# Side-chain replacements in a minibinder against PncC

The target was nicotinamide-nucleotide amidohydrolase PncC from Planctomycetaceae.

Target sequence: MITPSDLDRRAATVSHELQKRNLKLICAESCTAGLISATLSRVPGASEWLCGSAVVYRFDTKVNWLGVEREKLDDPGPVSSIVAEQMAAGVLLKTPEACLALSITGDFGPVAPAETDGIAWVGIAERTEQGSGIALFSQRLELQDETTEGEGILRHRRHTEAVYRTLGLLLEHLN

Starting minibinder sequence: SEKKRILRKHFRFFAPNLRQAKSAERMADAKRRFLEKVEELRLSEEDVEKFRGILEEHTDPEEIIRLLRELIESI

Backbone model:
Amino acid sequence: MITPSDLDRRAATVSHELQKRNLKLICAESCTAGLISATLSRVPGASEWLCGSAVVYRFDTKVNWLGVEREKLDDPGPVSSIVAEQMAAGVLLKTPEACLALSITGDFGPVAPAETDGIAWVGIAERTEQGSGIALFSQRLELQDETTEGEGILRHRRHTEAVYRTLGLLLEHLN
Amino acid sequence: SEKKRILRKHFRFFAPNLRQAKSAERMADAKRRFLEKVEELRLSEEDVEKFRGILEEHTDPEEIIRLLRELIESI
């Protein structure tokens, strides 16, 4: 079980790595609803590198705030590689001071279609001199928490797991 | 080079996606998305065809991963 202490330790590592590299981060959050940025903000000194977060919980906010293509929300749907990447690209393009964007879109269920229940996609966007000036990365997370203590408890633990593993992916990206 | 650095990062994201693919459809999707990233880097046509060949000619995730790693380091 991932604990609040585990989140805080990982967030502190993220802060250290970003500051060491002089990198600033912007987030785009769907299913986590701001929990990534809230977790990061608890680190003393986060104002040096944390640019903010756009919580785009609905199709319309993904489209209107970040320029996610409505066609992609229809097919393959919001829990997908392309939507995670478009969220990251969109929030990065709107945030000139940011060097990197981190995004997540997923379905924590447990009342969800079987194909997406407990599935999230994490996106990362970084500025580059190649091609369009932004390189896009994404990875599928299959959330592993299977608690039977109740649907609300499972959903809460999936939020925590998603944040923990998303920050882990960011750390891997930086190294 | 910057192209090689970005290519290594794409590979790092691709490998877990390929290993997790439990259907032919998800495997094909992972391969297609990776090849798109390779094509965006504007490598030589010869190098792009080497990536395409590996992805098309093999079905075992571990063999694909091994061959792609070797190819990336040779560029």
């Amino acid at each position: 079980m991932i604990t609040p202490s585990d989140l805080d330790r990982r967030a502190a590592t993220v802060s250290h790595e970003l500051q060491k590299r002089n990198l600033k981060l912007i987030c785009a959050e769907s299913c986590t609803a701001g929990l990534i940025s809230a977790t990061l903000s608890r680190v003393p000194g986060a104002s040096e590198w944390l640019c903010g977060s756009a919580v785009v919980y609905r199709f319309d906010t993904k489209v209107n705030w970040l320029g996610v293509e409505r066609e992609k929300l229809d097919d393959p749907g919001p829990v997908s590689s392309i939507v995670a990447e478009q969220m990251a690209a969109g929030v990065l393009l709107k945030t000139p001071e940011a060097c990197l964007a981190l995004s997540i879109t997923g379905d924590f269920g447990p009342v969800a279609p079987a194909e997406t229940d407990g599935i999230a996609w994490v996106g990362i966007a970084e500025r580059t001199e190649q091609g369009s000036g932004i390189a896009l990365f994404s990875q599928r997370l299959e959330l592993q928490d299977e608690t039977t203590e109740g649907e609300g408890i499972l959903r809460h633990r999936r939020h925590t797991e998603a944040v923990y593993r998303t920050l882990g992916l960011l750390l891997e990206h930086l190294n | 080079s910057e192209k090689k650095r970005i290519l290594r990062k794409h590979f790092r994201f691709f490998a877990p996606n390929l290993r997790q693919a439990k259907s032919a459809e998800r495997m094909a999707d992972a391969k297609r998305r990776f090849l798109e990233k390779v094509e965006e880097l504007r490598l030589s046509e010869e190098d792009v065809e080497k990536f395409r060949g590996i992805l098309e000619e093999h079905t075992d995730p571990e063999e694909i991963i091994r061959l792609l790693r070797e190819l990336i380091e040779s560029i």

All structures and binding outcomes described here were computed, and none was measured in an experiment.

## K37R

Replacing K37 with arginine in the binder's second helix made predicted binding weaker than in the starting design. The lysine formed a salt bridge with target E85 and a hydrogen bond to the backbone of target L136, and the arginine did the same. The contacts therefore did not explain the loss, although the broad guanidinium group may have fitted less comfortably than a compact amine. The starting design was retained.

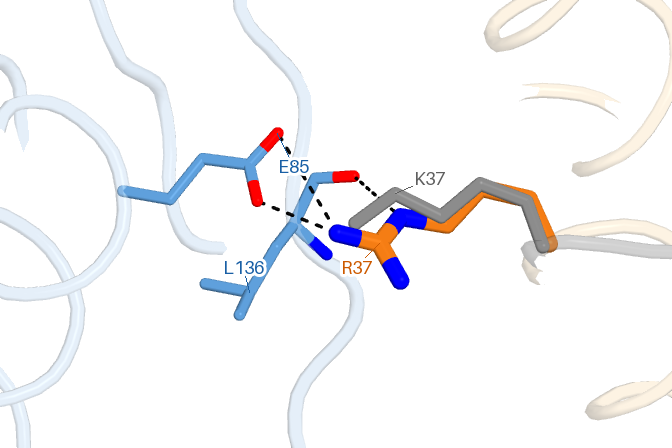
Binder replacement K37R near target E85 and L136, with the old side chain in gray, the new one in orange and target residues in blue. Only one of the repeated predictions is pictured each time, with dashes for its possible hydrogen bonds; the text follows the consensus of the predictions, so the two can differ.

## E2F, R33E and K37R

Together, E2F, R33E and K37R were predicted to be severely damaging. In the starting design, E2 of the first helix hydrogen-bonded to target T128 and lay against Q130, while R33 of the second helix hydrogen-bonded to target S81 and rested on S81 and W121. The variant could not be placed reliably on the target, so its new contacts were unknown. It removed a polar group, reversed a charge and repeated an unfavorable replacement, and the shares of these changes could not be separated. None was kept.

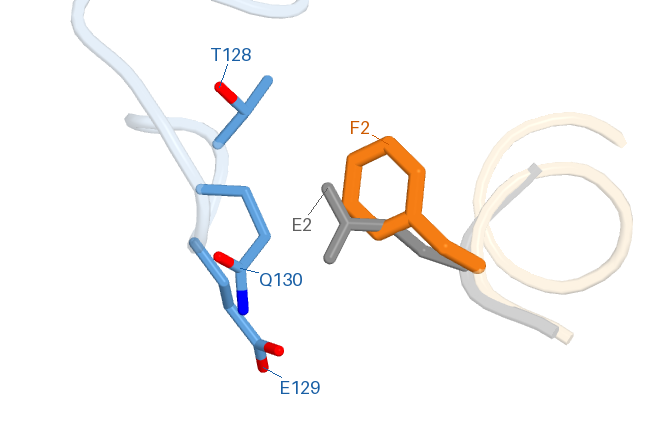
Binder replacement E2F beside target T128, E129 and Q130.

## E2D, F13W and Q20Y

The modelled interaction got weaker with E2D, F13W and Q20Y, all in the first helix. Aspartate preserved the contacts of E2 with target T128 and Q130. F13 had lain across target I124, F137, S138 and Q139, and the larger tryptophan gave up S138 and reached H173. Q20 had only grazed target R140, and tyrosine found no lasting partner.

Elsewhere, binder P16 lost its packing on target Q139, while binder N17 gained a hydrogen bond to that residue. The bulkier rings may have shifted the helix, but no single replacement could be blamed. The starting design remained the best so far.

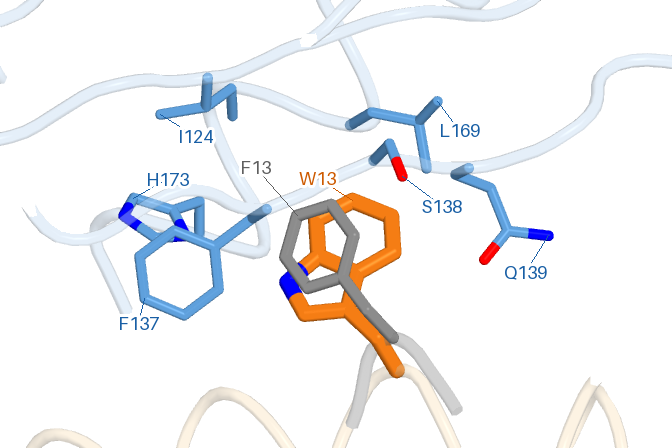
Binder replacement F13W among target I124, F137, S138, Q139, L169 and H173.

## E2R

On its own, E2R made predicted binding much weaker. Arginine lost the glutamate's hydrogen bond to target T128 and merely brushed T128 and E129. Binder K3 and I6 also lost their packing on this target loop, although binder Q20 gained a hydrogen bond to target R140. A long, positive side chain seems to have unsettled the beginning of a helix already rich in lysine and arginine. The replacement was dropped.

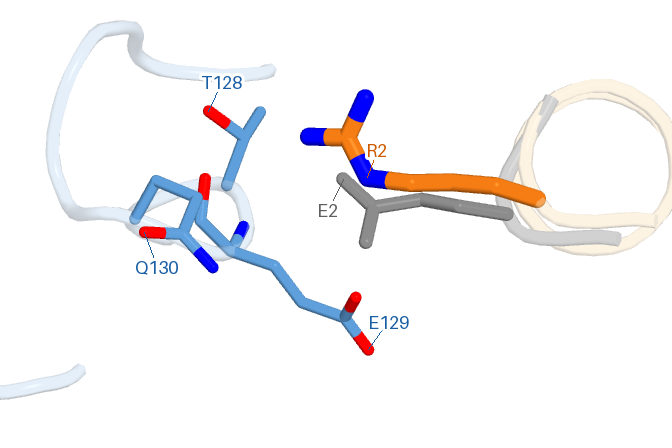
Binder replacement E2R beside target T128, E129 and Q130.

## I6P

The replacement I6P, in the first helix, was predicted to be advantageous. Isoleucine had packed against target T128 and Q130, whereas proline made no persistent contact. Binder E2 and K3 lost their packing on Q130, and binder R5 lost its salt bridge with target E126.

The gains came farther along the helix, where N17 settled against target W121, and Q20 both packed against and hydrogen-bonded to target R140. Proline lacks the backbone NH needed for regular helical hydrogen bonding, so it may have altered the first turns and let the remainder sit better. This variant became the best design so far.

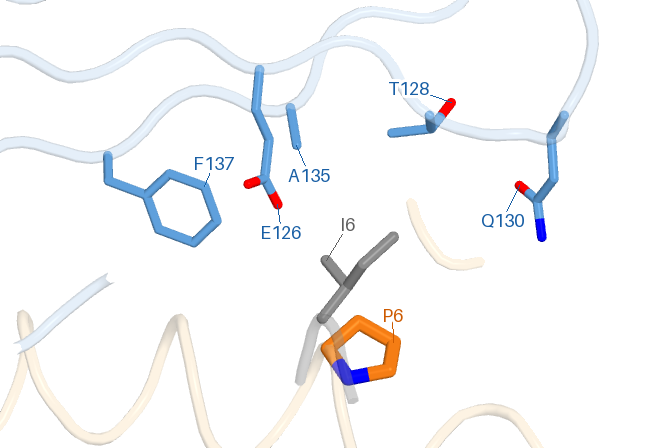
Binder replacement I6P near target E126, T128, Q130, A135 and F137.

## H10K

Predicted binding was far weaker when H10, in the first helix of the I6P design, became lysine. The histidine ring had rested on target F137, and the lysine variant yielded no dependable bound arrangement. A flat ring can cover an aromatic surface in a way that a flexible, charged chain cannot, which plausibly accounted for the loss. Histidine was retained.

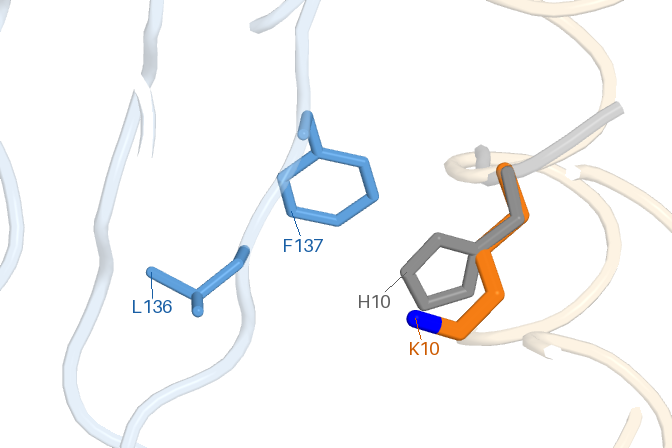
Binder replacement H10K next to target L136 and F137.

## P16Q, D29E and K37F

Combining P16Q, D29E and K37F greatly weakened the modelled interaction. Beforehand, P16 in the first helix lay against target Q139, D29 in the second had no regular partner, and K37 bonded to target E85 and the L136 backbone. The variant's position was too uncertain for new contacts to be assigned. Phenylalanine can make neither of the lysine's bonds, making K37F a reasonable suspect, though it was not isolated. The I6P design stayed in place.

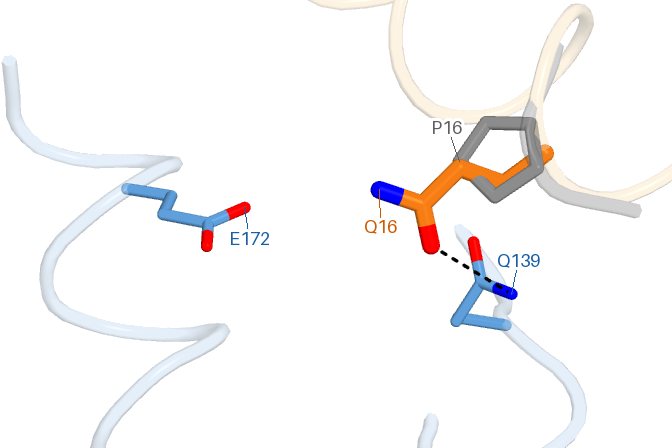
Binder replacement P16Q near target Q139 and E172.

## P6L, D29E and E40D

With P6L, D29E and E40D, predicted binding was stronger than in the I6P design. Leucine packed against target Q130, which proline had not engaged, and binder E2 recovered its own packing there, despite lying near the like-charged target E126. Position 29 had no stable contact as either acid. In the second helix, E40 had also lacked a partner, but the shorter aspartate hydrogen-bonded to both the side chain and the backbone of target S132.

Both helices thus gained a hold on the same target loop. That offered a plausible explanation, although the credit could not be divided. All three replacements entered the best design so far.

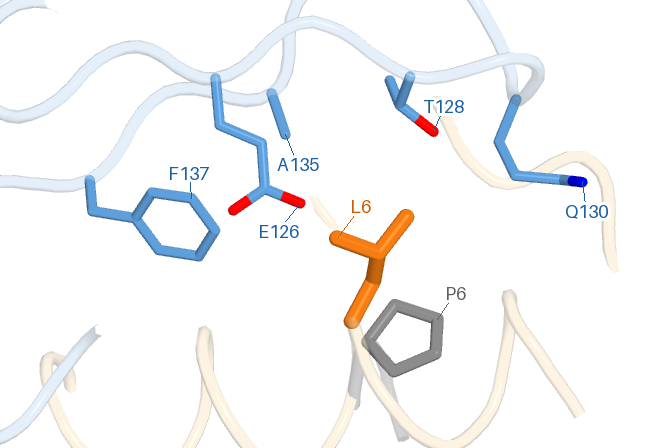
Binder replacement P6L near target E126, T128, Q130, A135 and F137.

## R26I, R33M and L41I

The second-helix replacements R26I, R33M and L41I were predicted to be damaging as a group. R26 had packed against target R140 despite their shared charge, and isoleucine lost that contact. By this stage R33 hydrogen-bonded to target S81, packed on I82 and formed a salt bridge with E85. Methionine lay against S81 and I82 but made neither polar bond. Position 41 only skimmed target Q130 with either side chain.

Binder D40 gained a backbone hydrogen bond to target G131, while binder Q20 lost its bond to the target R140 backbone. Hydrophobic side chains apparently did not make up for the lost polar interactions, and the variant was set aside.

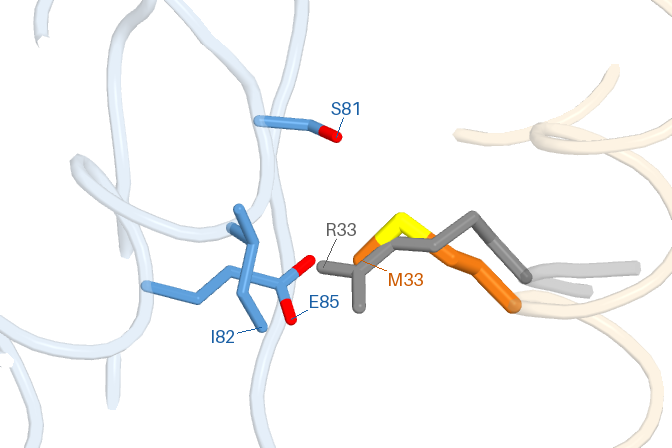
Binder replacement R33M facing target S81, I82 and E85.

## K3L, R26E and R33A

The modelled interaction also got weaker with K3L, R26E and R33A. Leucine kept only a trace of the packing between binder K3 and target Q130. Glutamate at position 26 might have been expected to attract target R140, but it formed no lasting contact. Alanine was too short to reach any of the target partners of R33.

A new salt bridge between binder K22 and target E142 came alongside lost hydrogen bonds from binder Q20 and D40. Removing a like-charge pair was not enough to benefit this combination, and it was not carried forward.

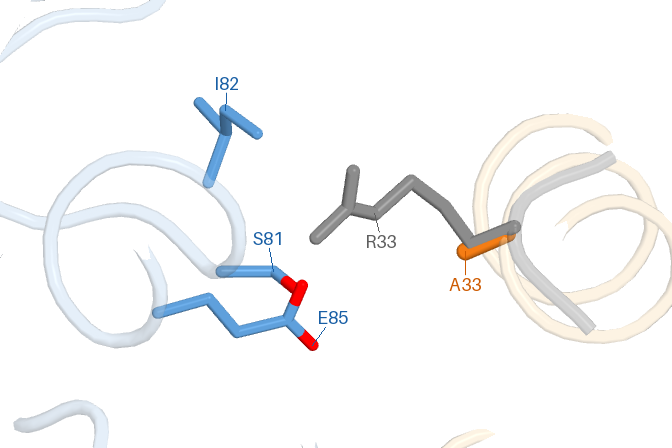
Binder replacement R33A facing target S81, I82 and E85.

## E2Q

E2Q was predicted to be tolerated, leaving binding essentially unchanged. Glutamine gave up the hydrogen bond to target T128 and only lightly touched E129 and Q130, but it also removed the negative charge near target E126. These effects may have cancelled. The result suggested that the earlier cost of arginine involved more than losing the glutamate's bond, although the backgrounds differed. E2 was kept.

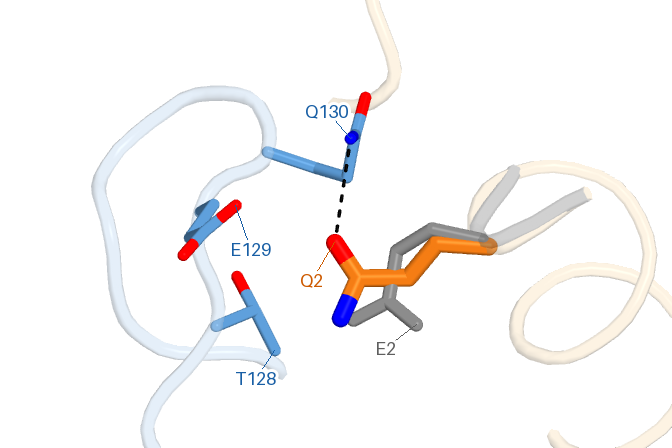
Binder replacement E2Q beside target T128, E129 and Q130.

## K3R, Q20Y and K37E

Predicted binding fell sharply with K3R, Q20Y and K37E. Arginine at position 3 scarcely reached target Q130, and tyrosine lost the hydrogen bonds that Q20 made to the side chain and backbone of target R140. Glutamate at position 37 lost the bond to the target L136 backbone and put a negative charge beside target E85, where a salt bridge had been. This repulsion probably contributed, along with the losses at position 20. Binder K22 again paired with target E142, but the variant was discarded.

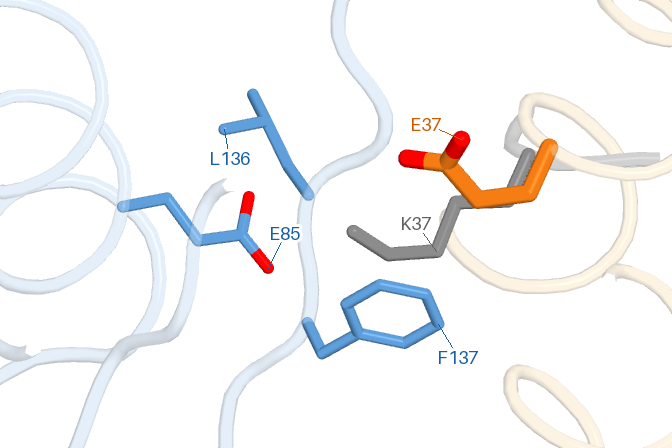
Binder replacement K37E near target E85, L136 and F137.

## R42K

Exchanging R42 for lysine left the modelled interaction about the same. This residue lay in the loop after the binder's second helix, where arginine made glancing contact with target G131 and lysine made no consistent contact. Little seemed to be at stake at this edge, and R42 stayed.

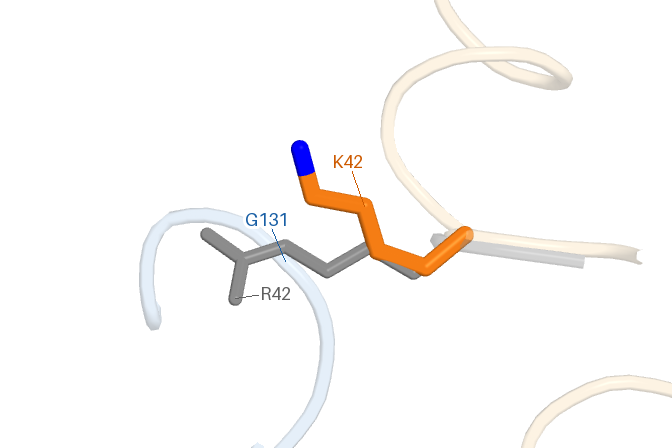
Binder replacement R42K near target G131.

## R33K

R33K weakened predicted binding even though it preserved the charge. Arginine had engaged target S81, I82 and E85 through hydrogen bonding, packing and a salt bridge, whereas lysine only grazed them. This single replacement suggested that the site needed the reach and branched hydrogen-bond donors of guanidinium. Arginine was retained.

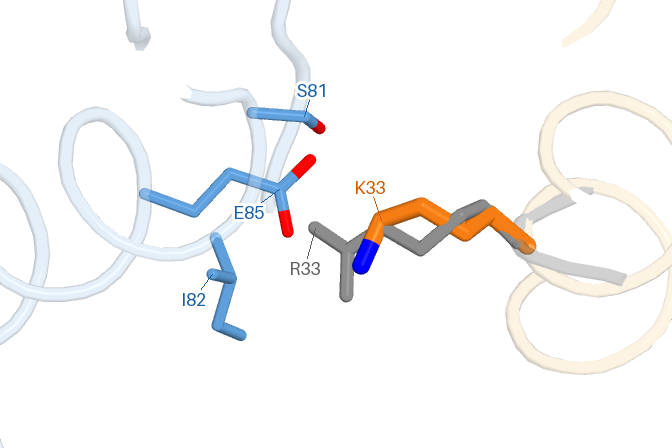
Binder replacement R33K facing target S81, I82 and E85.

## R42L

With R42L, predicted binding was effectively unchanged. Leucine packed against target G131 more fully than arginine had, but a glycine in a loop offers little hydrophobic surface to bury. The similar results for arginine, lysine and leucine pointed to a permissive position. The best design so far was left as it was.

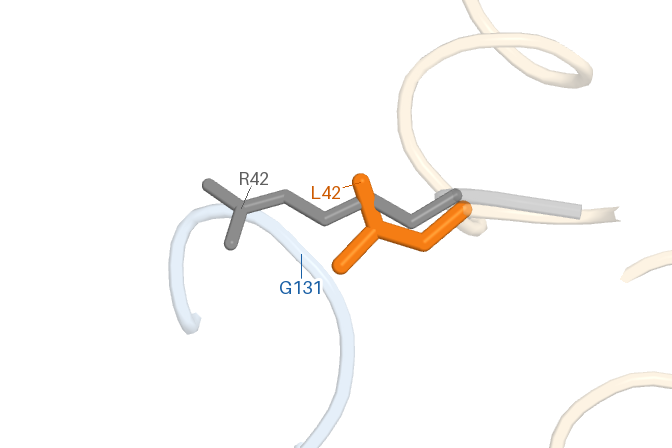
Binder replacement R42L near target G131.

## P16Q

Introduced alone, P16Q made the modelled interaction stronger. Glutamine preserved the proline's packing on target Q139 and added a hydrogen bond to target E172. Neighboring binder N17 gained a hydrogen bond to Q139, while binder F13 lost contact with target I124. The amide supplied a donor that proline lacked, and restoring a backbone NH may also have steadied the helix.

P16Q was carried forward. Since both it and D29E now belonged to the best design so far, K37F became the likelier cause of the loss in their earlier combination.

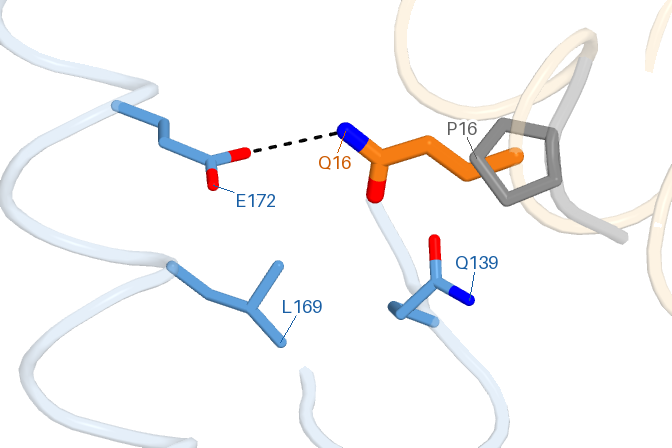
Binder replacement P16Q near target Q139, L169 and E172.

## Q20A, K37F and H58Y

The combination of Q20A, K37F and H58Y was predicted to be strongly damaging. Alanine abolished the hydrogen bonds and packing between binder Q20 and target R140. Phenylalanine lost the bonds from K37 to target E85 and L136, and only brushed A135 and L136. Position 58, in a binder loop, had no sustained target contact before or after.

New contacts from binder L6, H10 and F13 did not compensate. The loss of polar anchors on both helices was the likeliest explanation, and the variant was not adopted.

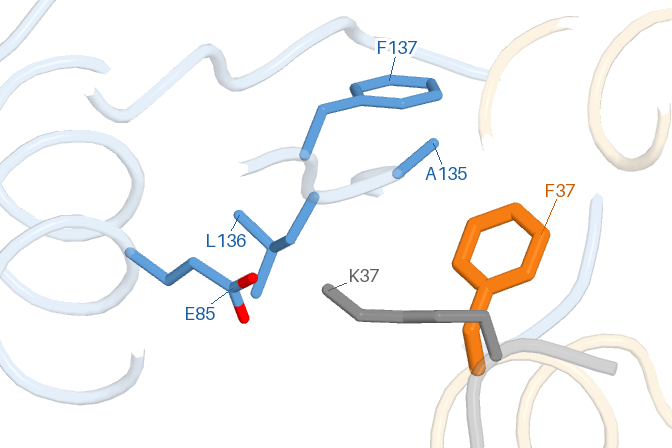
Binder replacement K37F near target E85, A135, L136 and F137.

## The final design and what the target favors

The best design overall carried I6L, P16Q, D29E and E40D. Its predicted binding was much stronger than that of the starting design, and its interface was modelled with confidence.

Final minibinder sequence: SEKKRLLRKHFRFFAQNLRQAKSAERMAEAKRRFLEKVEDLRLSEEDVEKFRGILEEHTDPEEIIRLLRELIESI

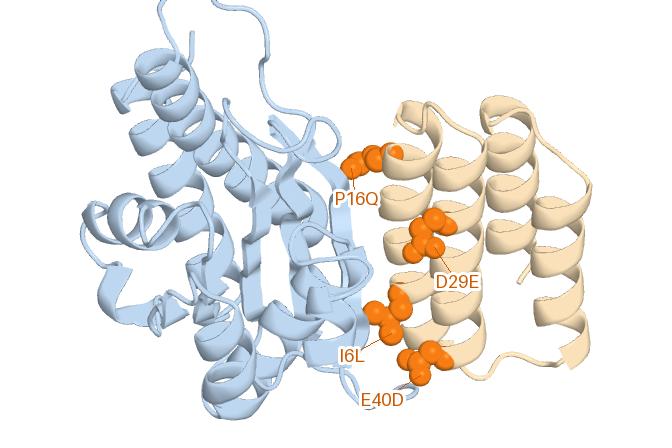
The whole final complex, with the target in pale blue, the binder in pale orange and side chains that differ from the start as orange spheres.

On the binder's first helix, the predictions favored ring side chains against target F137, supplied by H10 and F13, followed by the amides Q16, N17 and Q20 along target S138 to R140 and E172. Single replacements supported histidine at 10 and glutamine at 16. The case for F13 and Q20 rested on contacts and combined replacements, while N17, and the salt bridges from binder R5 and K9 to target E126, were never tested directly.

On the second helix, the predictions favored arginine at 33 and lysine at 37 around target E85, and even exchanging one basic residue for the other was unfavorable. Binder L6 and D40 were favored jointly with E29, the leucine packing on the target loop at T128 and Q130 and the short acid bonding to S132. Position 42 accepted basic or aliphatic side chains, and position 2 accepted glutamate or glutamine.

The predictions argued against arginine at 2 and lysine at 10. With the caution due to combined replacements, they also disfavored acidic or nonpolar residues at 33 and 37, and tyrosine or alanine at 20.